A valine on one strand of the target lay at the middle of the binding site, touched by three side chains and a backbone hydrogen bond from a 121-residue nanobody. The target was a GIY-YIG domain-containing protein from Gammaproteobacteria. All structures and binding outcomes here were computed, and none was measured.

Target sequence: MTEPVIWQLYMVQTAAGALYTGITLDVIRRFRQHQQGTGAKALRGKGPLSLQYSSVVGSRAAASRLEYQVKQLTRGKKLQIIASQPASLADWLTQNG

Starting nanobody: EVQLVESGGRLVRTGGSLRLSCAASGRTFSINVMGWFRQAPGKEREVVAAISGNFGGNWHADFVKGRFTISRDNAKNTVYLQMNSLKPEDTAVYYCAALVTALRLSGADYWGQGTQVTVSS

The predicted pose of the binder on its target:
């Protein structure tokens, strides 16, 4: 039997207030890479960074689909995710996206 | 170091409800993911649900979707598993697990001792 590998989706806010969405197997480690400047190029020099949301998603395919959906949202909708901290991001996106 | 203590397992009739608790103590700020597993006699341990260590987003296995809900009380460092519409097939020892550096739930860094749930017909 194949053991599930659990992908997570996360959202980061920069010092200027810009929002970044990513997926990873290890949110704490990936966020530290961003803080240290060894992560995404878009986040380099944008500190201090703040982790605002994360969710366990499941498969990489499911996480990639949710990442794409979140990236297509307006800034206001992304802020609603952060404010409401939805338990099921997939359900939230169906109802609000 | 993280310590996990499960509680709440008991005998319940088919169709009943039960809430399991997992109290975490120690270096809980380092927990990436917490999850619930179950193991019936003679069967392999299987993942039931998981939740982010610091945020609200969660996941449930298909065989419990709609019946079980994982949740967290950050003030108490406690994760819950609300189990509704229980079936005899849900009979198992339920374990809480925490990932600190592990990437797979089956290889979690810390495990509780388990709590027995028995669902009678």

Residues are numbered sequentially along each chain, without an antibody numbering scheme. The central valine was the target's Val56, and the nanobody's CDR2 lay along its strand. CDR1 reached the target's Asp26 and Ile28, while CDR3 met its N-terminal segment. Each step made one or more replacements in the template, meaning the best design up to that point.

The first step put glycine in place of both Ala102 and Leu103 in CDR3. The alanine had no lasting contact, and the leucine rested against the target's Leu25. Checked in silico, the pair looked like an upgrade and entered the template. The Gly102 backbone hydrogen-bonded to target Asp26, while Gly103 only grazed Leu25. The binder's Arg104 gained packing against target Glu3, and its Leu105 left target Ile6. Added flexibility may have let the loop resettle, though neither replacement could be credited alone.

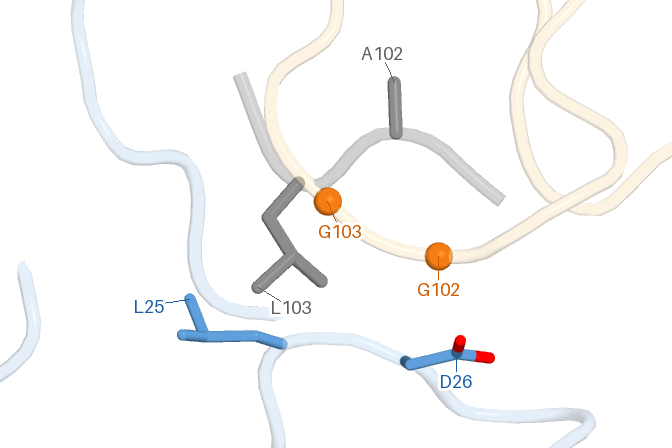
Glycine in place of Ala102 and Leu103, with old side chains in gray, new residues in orange and the target's Leu25 and Asp26 in blue. Only one of the repeated predictions is pictured each time, with dashes for its possible hydrogen bonds; the text counts only contacts that most of the models share.

Next came tyrosine in place of Asn32, a CDR1 residue that hydrogen-bonded to the target's Gln8 and Asp26 and leaned on its Ile28. The variant's predicted affinity came out far behind the template's, and it was set aside. No reliable pose emerged, but the ring was probably too large for a polar niche suited to a short amide.

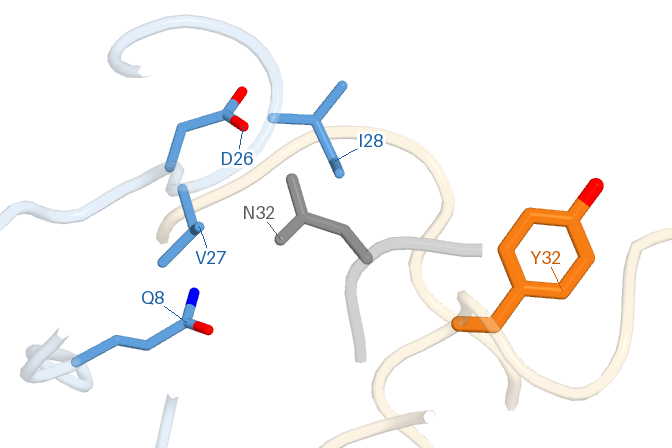
Tyrosine in place of Asn32, beside target Gln8, Asp26, Val27 and Ile28.

The third step tried leucine in place of Asn58 in CDR2, which lay against the target's Ala87 and bonded to it backbone to backbone. There was reason to expect weaker binding, so asparagine stayed. Leucine kept both contacts, but the neighboring binder residue, Gly57, lost its backbone bond to target Val56. The bulkier side chain may have nudged the two chains out of alignment.

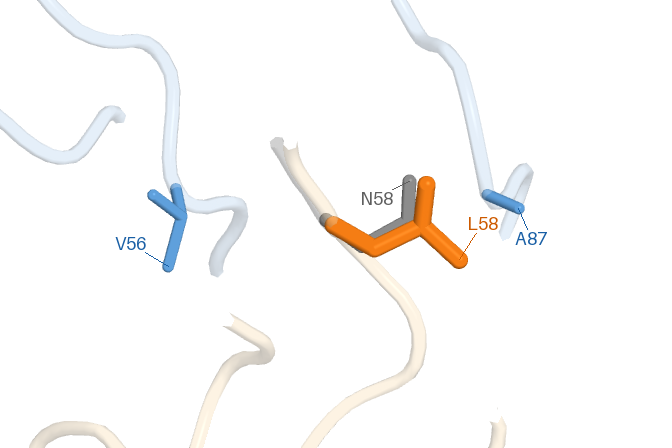
Leucine in place of Asn58, with target Val56 and Ala87.

Threonine was then put in place of the binder's Gly57, whose backbone hydrogen-bonded to those of target Ser54 and Val56. Against the template, this was predicted to leave a poorer binder, and it was not kept. The complex could not be modelled with confidence. Backbones paired this closely plausibly left little room for a side chain.

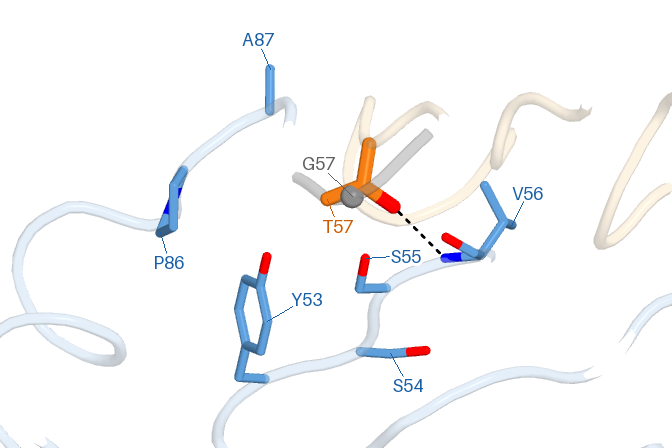
Threonine in place of Gly57, near target Tyr53 to Val56, Pro86 and Ala87.

The fifth step combined alanine in place of Gly57 with leucine in place of Gly107. The first glycine paired with the target strand, and the second, in CDR3, merely brushed target Glu3. In silico this looked like a large downgrade, and the template stood. With no dependable pose, the cause was uncertain: even a methyl group might have crowded the strand, but the leucine could also have contributed.

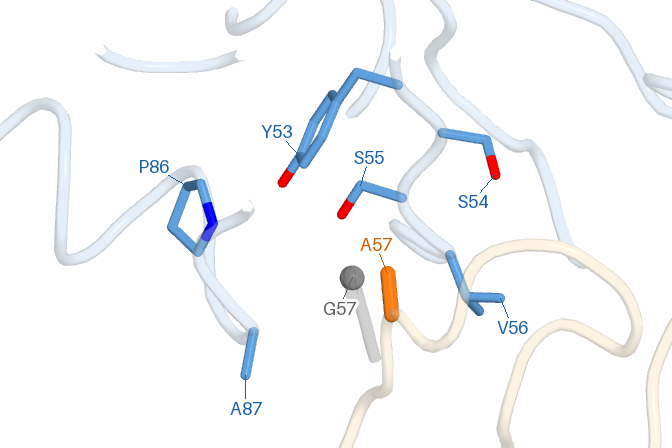
Alanine in place of Gly57, near target Tyr53 to Val56, Pro86 and Ala87.

Phenylalanine in place of Gly57 followed, this time as a single replacement where the binder met target Ser54 and Val56. Its computed affinity fell far behind that of the template, which kept its glycine. The variant had no trustworthy placement on the target. An aromatic ring would probably have forced the paired backbones apart.

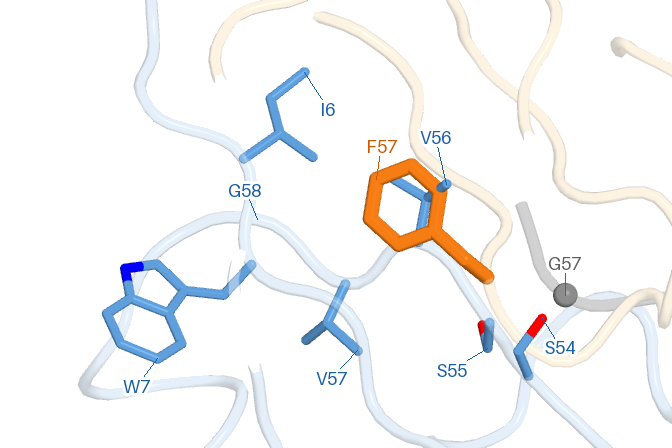
Phenylalanine in place of Gly57, laid onto the template's pose among target Ile6, Trp7 and Ser54 to Gly58.

The seventh step put leucine in place of Gly57 and tyrosine in place of Gly102. These binder glycines made backbone bonds to the target's strand and its Asp26, respectively. Binding was expected to be much weaker, and both replacements were dropped. The pose was unresolved. Either side chain could have obstructed a close backbone approach, and their effects could not be separated.

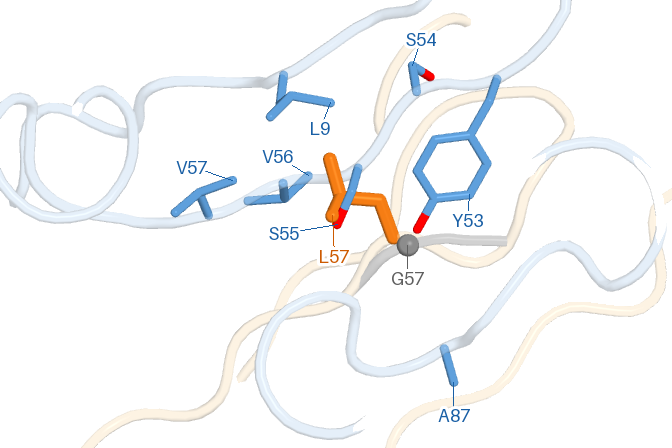
Leucine in place of Gly57, laid onto the template's pose near target Leu9, Tyr53 to Val57 and Ala87.

Elsewhere in CDR2, phenylalanine went in place of Ser52, which hydrogen-bonded to the target's Ser54. The prediction was a far poorer binder than the template, so serine remained. No contacts could be assigned with confidence. The replacement removed a hydroxyl and added a large ring beside the strand, and either change might have accounted for the loss.

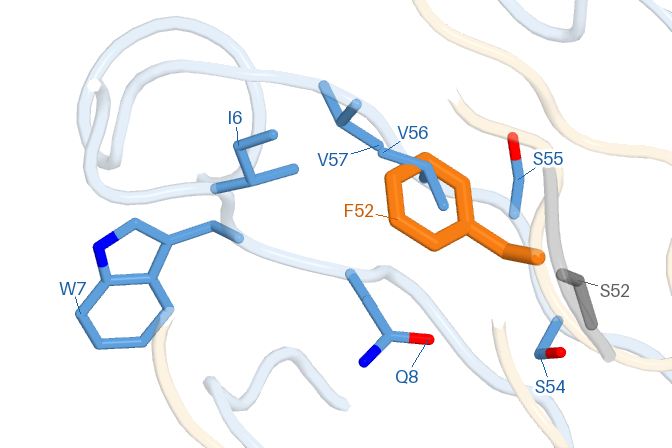
Phenylalanine in place of Ser52, laid onto the template's pose by target Ile6 to Gln8 and Ser54 to Val57.

The ninth step set leucine in place of Asn54, a CDR2 residue with no persistent target contact. Checked computationally, it looked like an upgrade, and the variant became the template. Leu54 packed against Val27 and Ile28 on a target helix. Leucine and asparagine have similar reach, so the gain probably came from offering a nonpolar tip to two nonpolar side chains and shielding them from water.

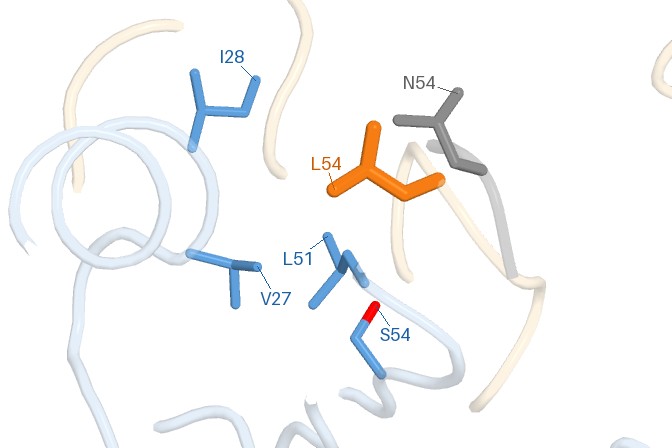
Leucine in place of Asn54, with target Val27, Ile28, Leu51 and Ser54.

One position along, leucine was tried in place of the binder's Phe55, whose ring lay across target Leu51, Gln52, Tyr53 and Ser54. Set against the template, the modelled affinity came out behind, and phenylalanine was retained. Leucine reached the first three residues but missed Ser54, and binder Asn32 lost its bond to target Gln8. New contacts from binder Leu54 to target Leu51, and from the binder's Gly57 backbone to target Ser54, did not compensate. The broad ring apparently covered this stretch better.

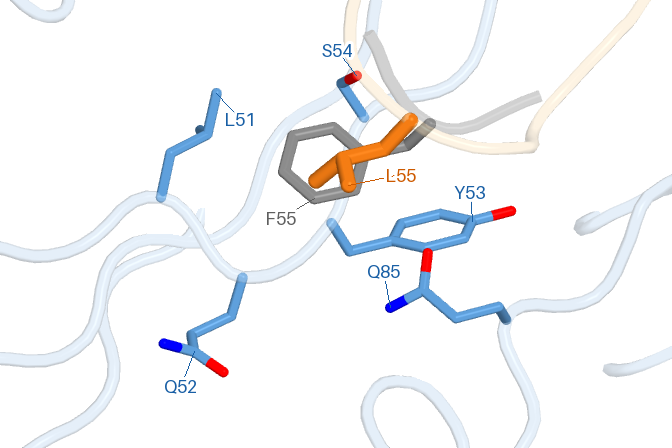
Leucine in place of Phe55, beside target Leu51 to Ser54 and Gln85.

The eleventh step put isoleucine in place of the binder's Gly57, which in this template shared a backbone bond with target Val56. There were grounds to expect much weaker binding, and the template was unchanged. No convincing pose was found. Isoleucine branches right beside the backbone, and the result again suggested a lack of space at this position.

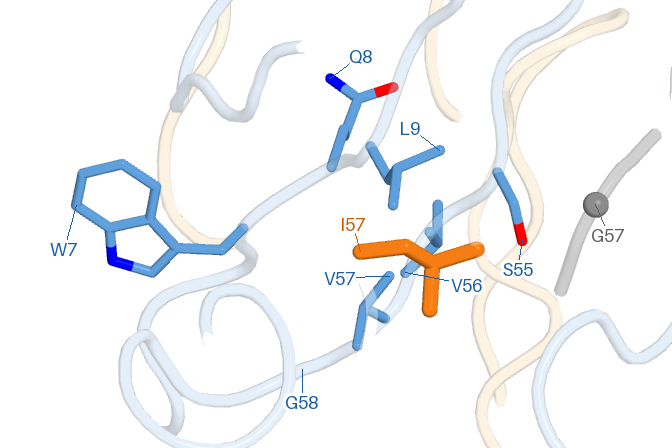
Isoleucine in place of Gly57, laid onto the template's pose near target Trp7 to Leu9 and Ser55 to Gly58.

Leucine then went in place of Asn32. By now this binder asparagine hydrogen-bonded to target Gln8 and Asp26 and to the backbone of Val27 and Ile28, besides packing against Asp26 and Ile28. The replacement was predicted to make a poorer binder and was discarded. Leucine preserved the packing but none of the hydrogen bonds.

Other contacts shifted too. The binder gained a salt bridge from Arg45 to target Glu3, packing from Ala50 to target Ile6, and a hydrogen bond from Thr101 to target Asp26. Its Gly57 lost the bond to target Val56, however, and its Arg104 let go of Glu3. The likeliest cost was the missing amide, which had satisfied polar groups at the start of the target helix.

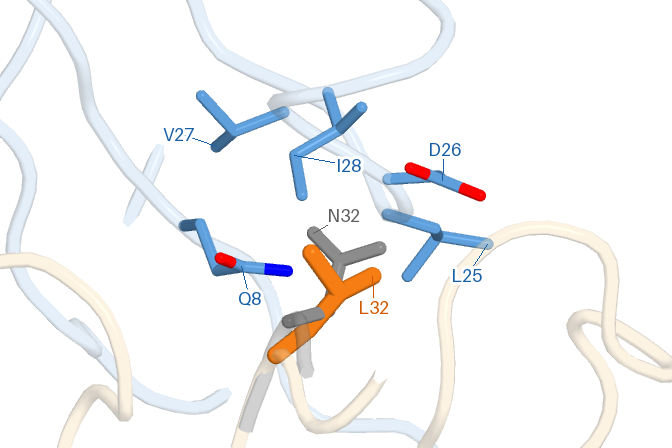
Leucine in place of Asn32, with target Gln8 and Leu25 to Ile28.

The thirteenth step introduced glutamate in place of Arg104 in CDR3. The arginine bonded to the backbone of target Glu3 and lay against Glu3 and Val5. In silico the charge reversal looked like a downgrade, so arginine stayed. Glu104 held no stable contact with the target, probably because it was shorter and was repelled by the like charge of Glu3.

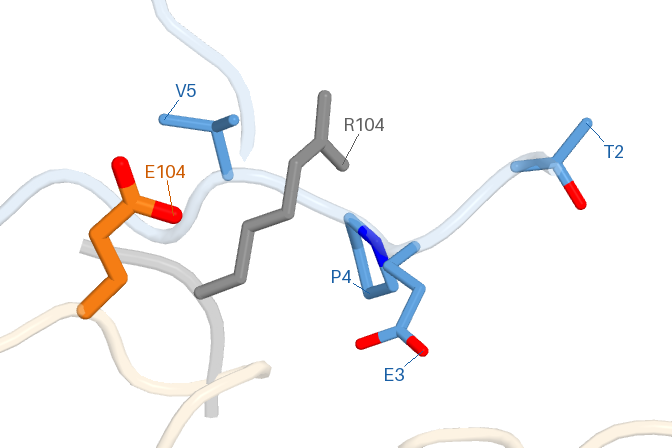
Glutamate in place of Arg104, near target Thr2, Glu3, Pro4 and Val5.

In CDR1, valine was put in place of Phe29, which only skimmed the target's Ile28. The predicted affinity came out ahead, making this variant the template. Val29 had no steady contact of its own. The binder's Ser30 now packed against target Ile28, however, and target Ile6 gained a backbone bond from binder Gly103 and packing from Leu105. Meanwhile binder Val47 left target Pro4, and Arg104 lost its bond to the target's Glu3 backbone. Any benefit seemed indirect, perhaps a resettling of the loops around the smaller residue.

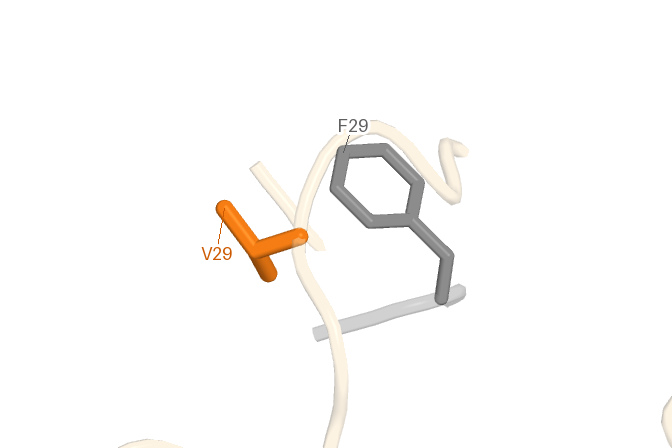
Valine in place of Phe29, with the old binder laid onto the new pose and no target residue near enough to draw.

The fifteenth step exchanged two binder neighbors, with asparagine in place of Gly57 and glycine in place of Asn58. Their backbones had bonded to target Val56 and Ala87, respectively, and Asn58 also rested on Ala87. There was reason to expect far weaker binding, and the exchange was not adopted. Asn57 bonded to the backbone of target Ser54 and touched Ser55 and Ala87, but Gly58 hardly reached the target. Binder Ala50 also lost target Val56, and Gly103 lost its bond to target Ile6. The new contacts seemed a poor substitute for backbone pairing, though neither replacement was tested alone.

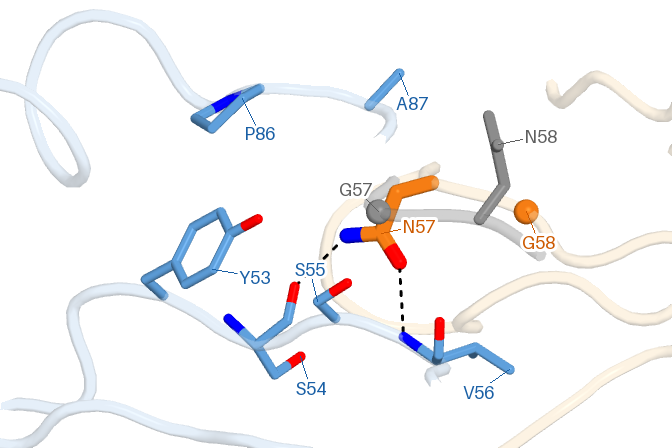
Asparagine in place of Gly57 and glycine in place of Asn58, by target Tyr53 to Val56, Pro86 and Ala87.

Alanine was next put in place of the binder's Asn58, which still packed against target Ala87 and bonded to its backbone. Against the template, this was predicted to give a better binder, and it was carried forward. Ala58 kept that bond and added one from its backbone to target Ser55. The binder also regained contacts from Gly57, Val47 and Arg104 to the target's Ser54, Pro4 and Glu3 backbone, respectively, while Gly103 lost its bond to target Ile6. A small side chain probably let the backbone sit more snugly.

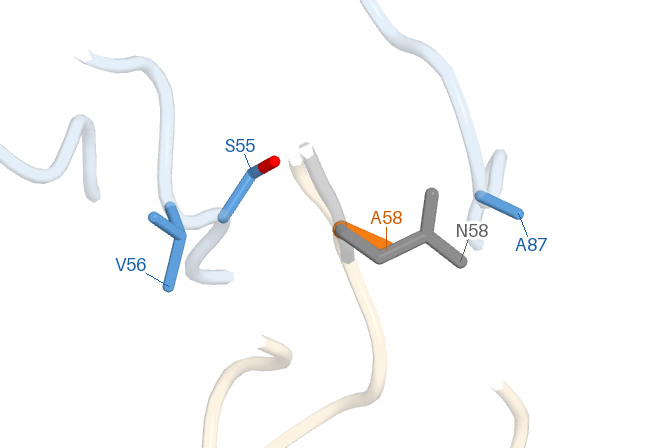
Alanine in place of Asn58, with target Ser55, Val56 and Ala87.

The seventeenth step tried threonine in place of Ala58, whose backbone bonded to target Ser55 and Ala87. Checked in silico, it looked like a downgrade, and alanine was kept. Threonine retained the Ala87 bond and added another there, but lost the one to Ser55. Binder Gly57 lost its bond to target Ser54 and Arg104 released target Glu3, although Gly103 recovered its bond to target Ile6. As with leucine, extra bulk appeared to disturb the adjacent pairing.

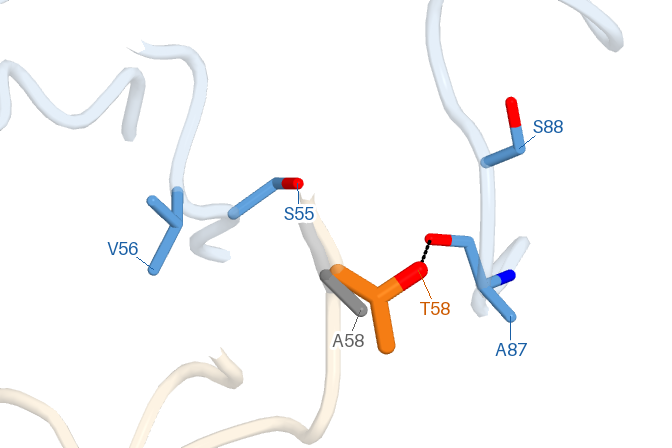
Threonine in place of Ala58, beside target Ser55, Val56, Ala87 and Ser88.

The best design overall was the template from the sixteenth step, carrying Val29, Leu54, Ala58, Gly102 and Gly103. It was predicted to bind far better than the starting nanobody, and its interface was modelled with confidence.

Final nanobody: EVQLVESGGRLVRTGGSLRLSCAASGRTVSINVMGWFRQAPGKEREVVAAISGLFGGAWHADFVKGRFTISRDNAKNTVYLQMNSLKPEDTAVYYCAALVTGGRLSGADYWGQGTQVTVSS

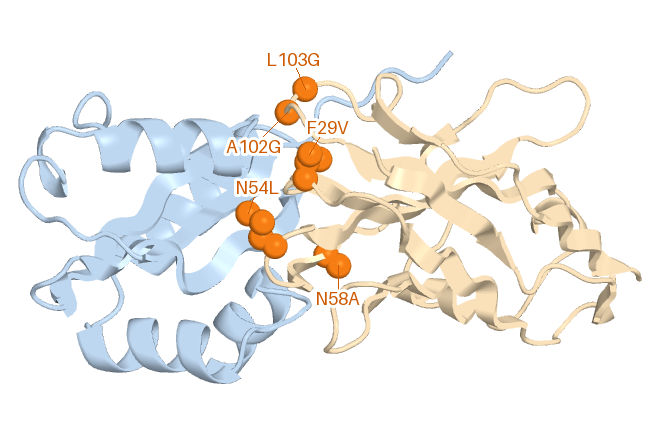
The whole final complex, with the target in pale blue, the binder in pale orange and side chains that differ from the start as orange spheres.

The predictions favored a binder that laid its CDR2 backbone against the target's Ser54 to Val56 and Ala87, with glycine at binder position 57, alanine at 58 and a small polar serine at 52. Around that pairing they favored nonpolar cover: the binder's aromatic Phe55 across the strand, its Leu54 against target Val27 and Ile28, and its Val33, Ala50 and Trp59, which were never varied, around target Val56.

At the polar sites they favored the binder's Asn32 amide for target Gln8, Asp26 and the helix backbone, and the long, positive Arg104 for target Glu3. Valine at binder position 29 and the glycine pair at 102 and 103 seemed to help the loops settle. The binder replacements to avoid were any side chain at 57, large rings at 32 or 52, leucine at 32 or 55, more bulk than alanine at 58, and a negative charge at 104.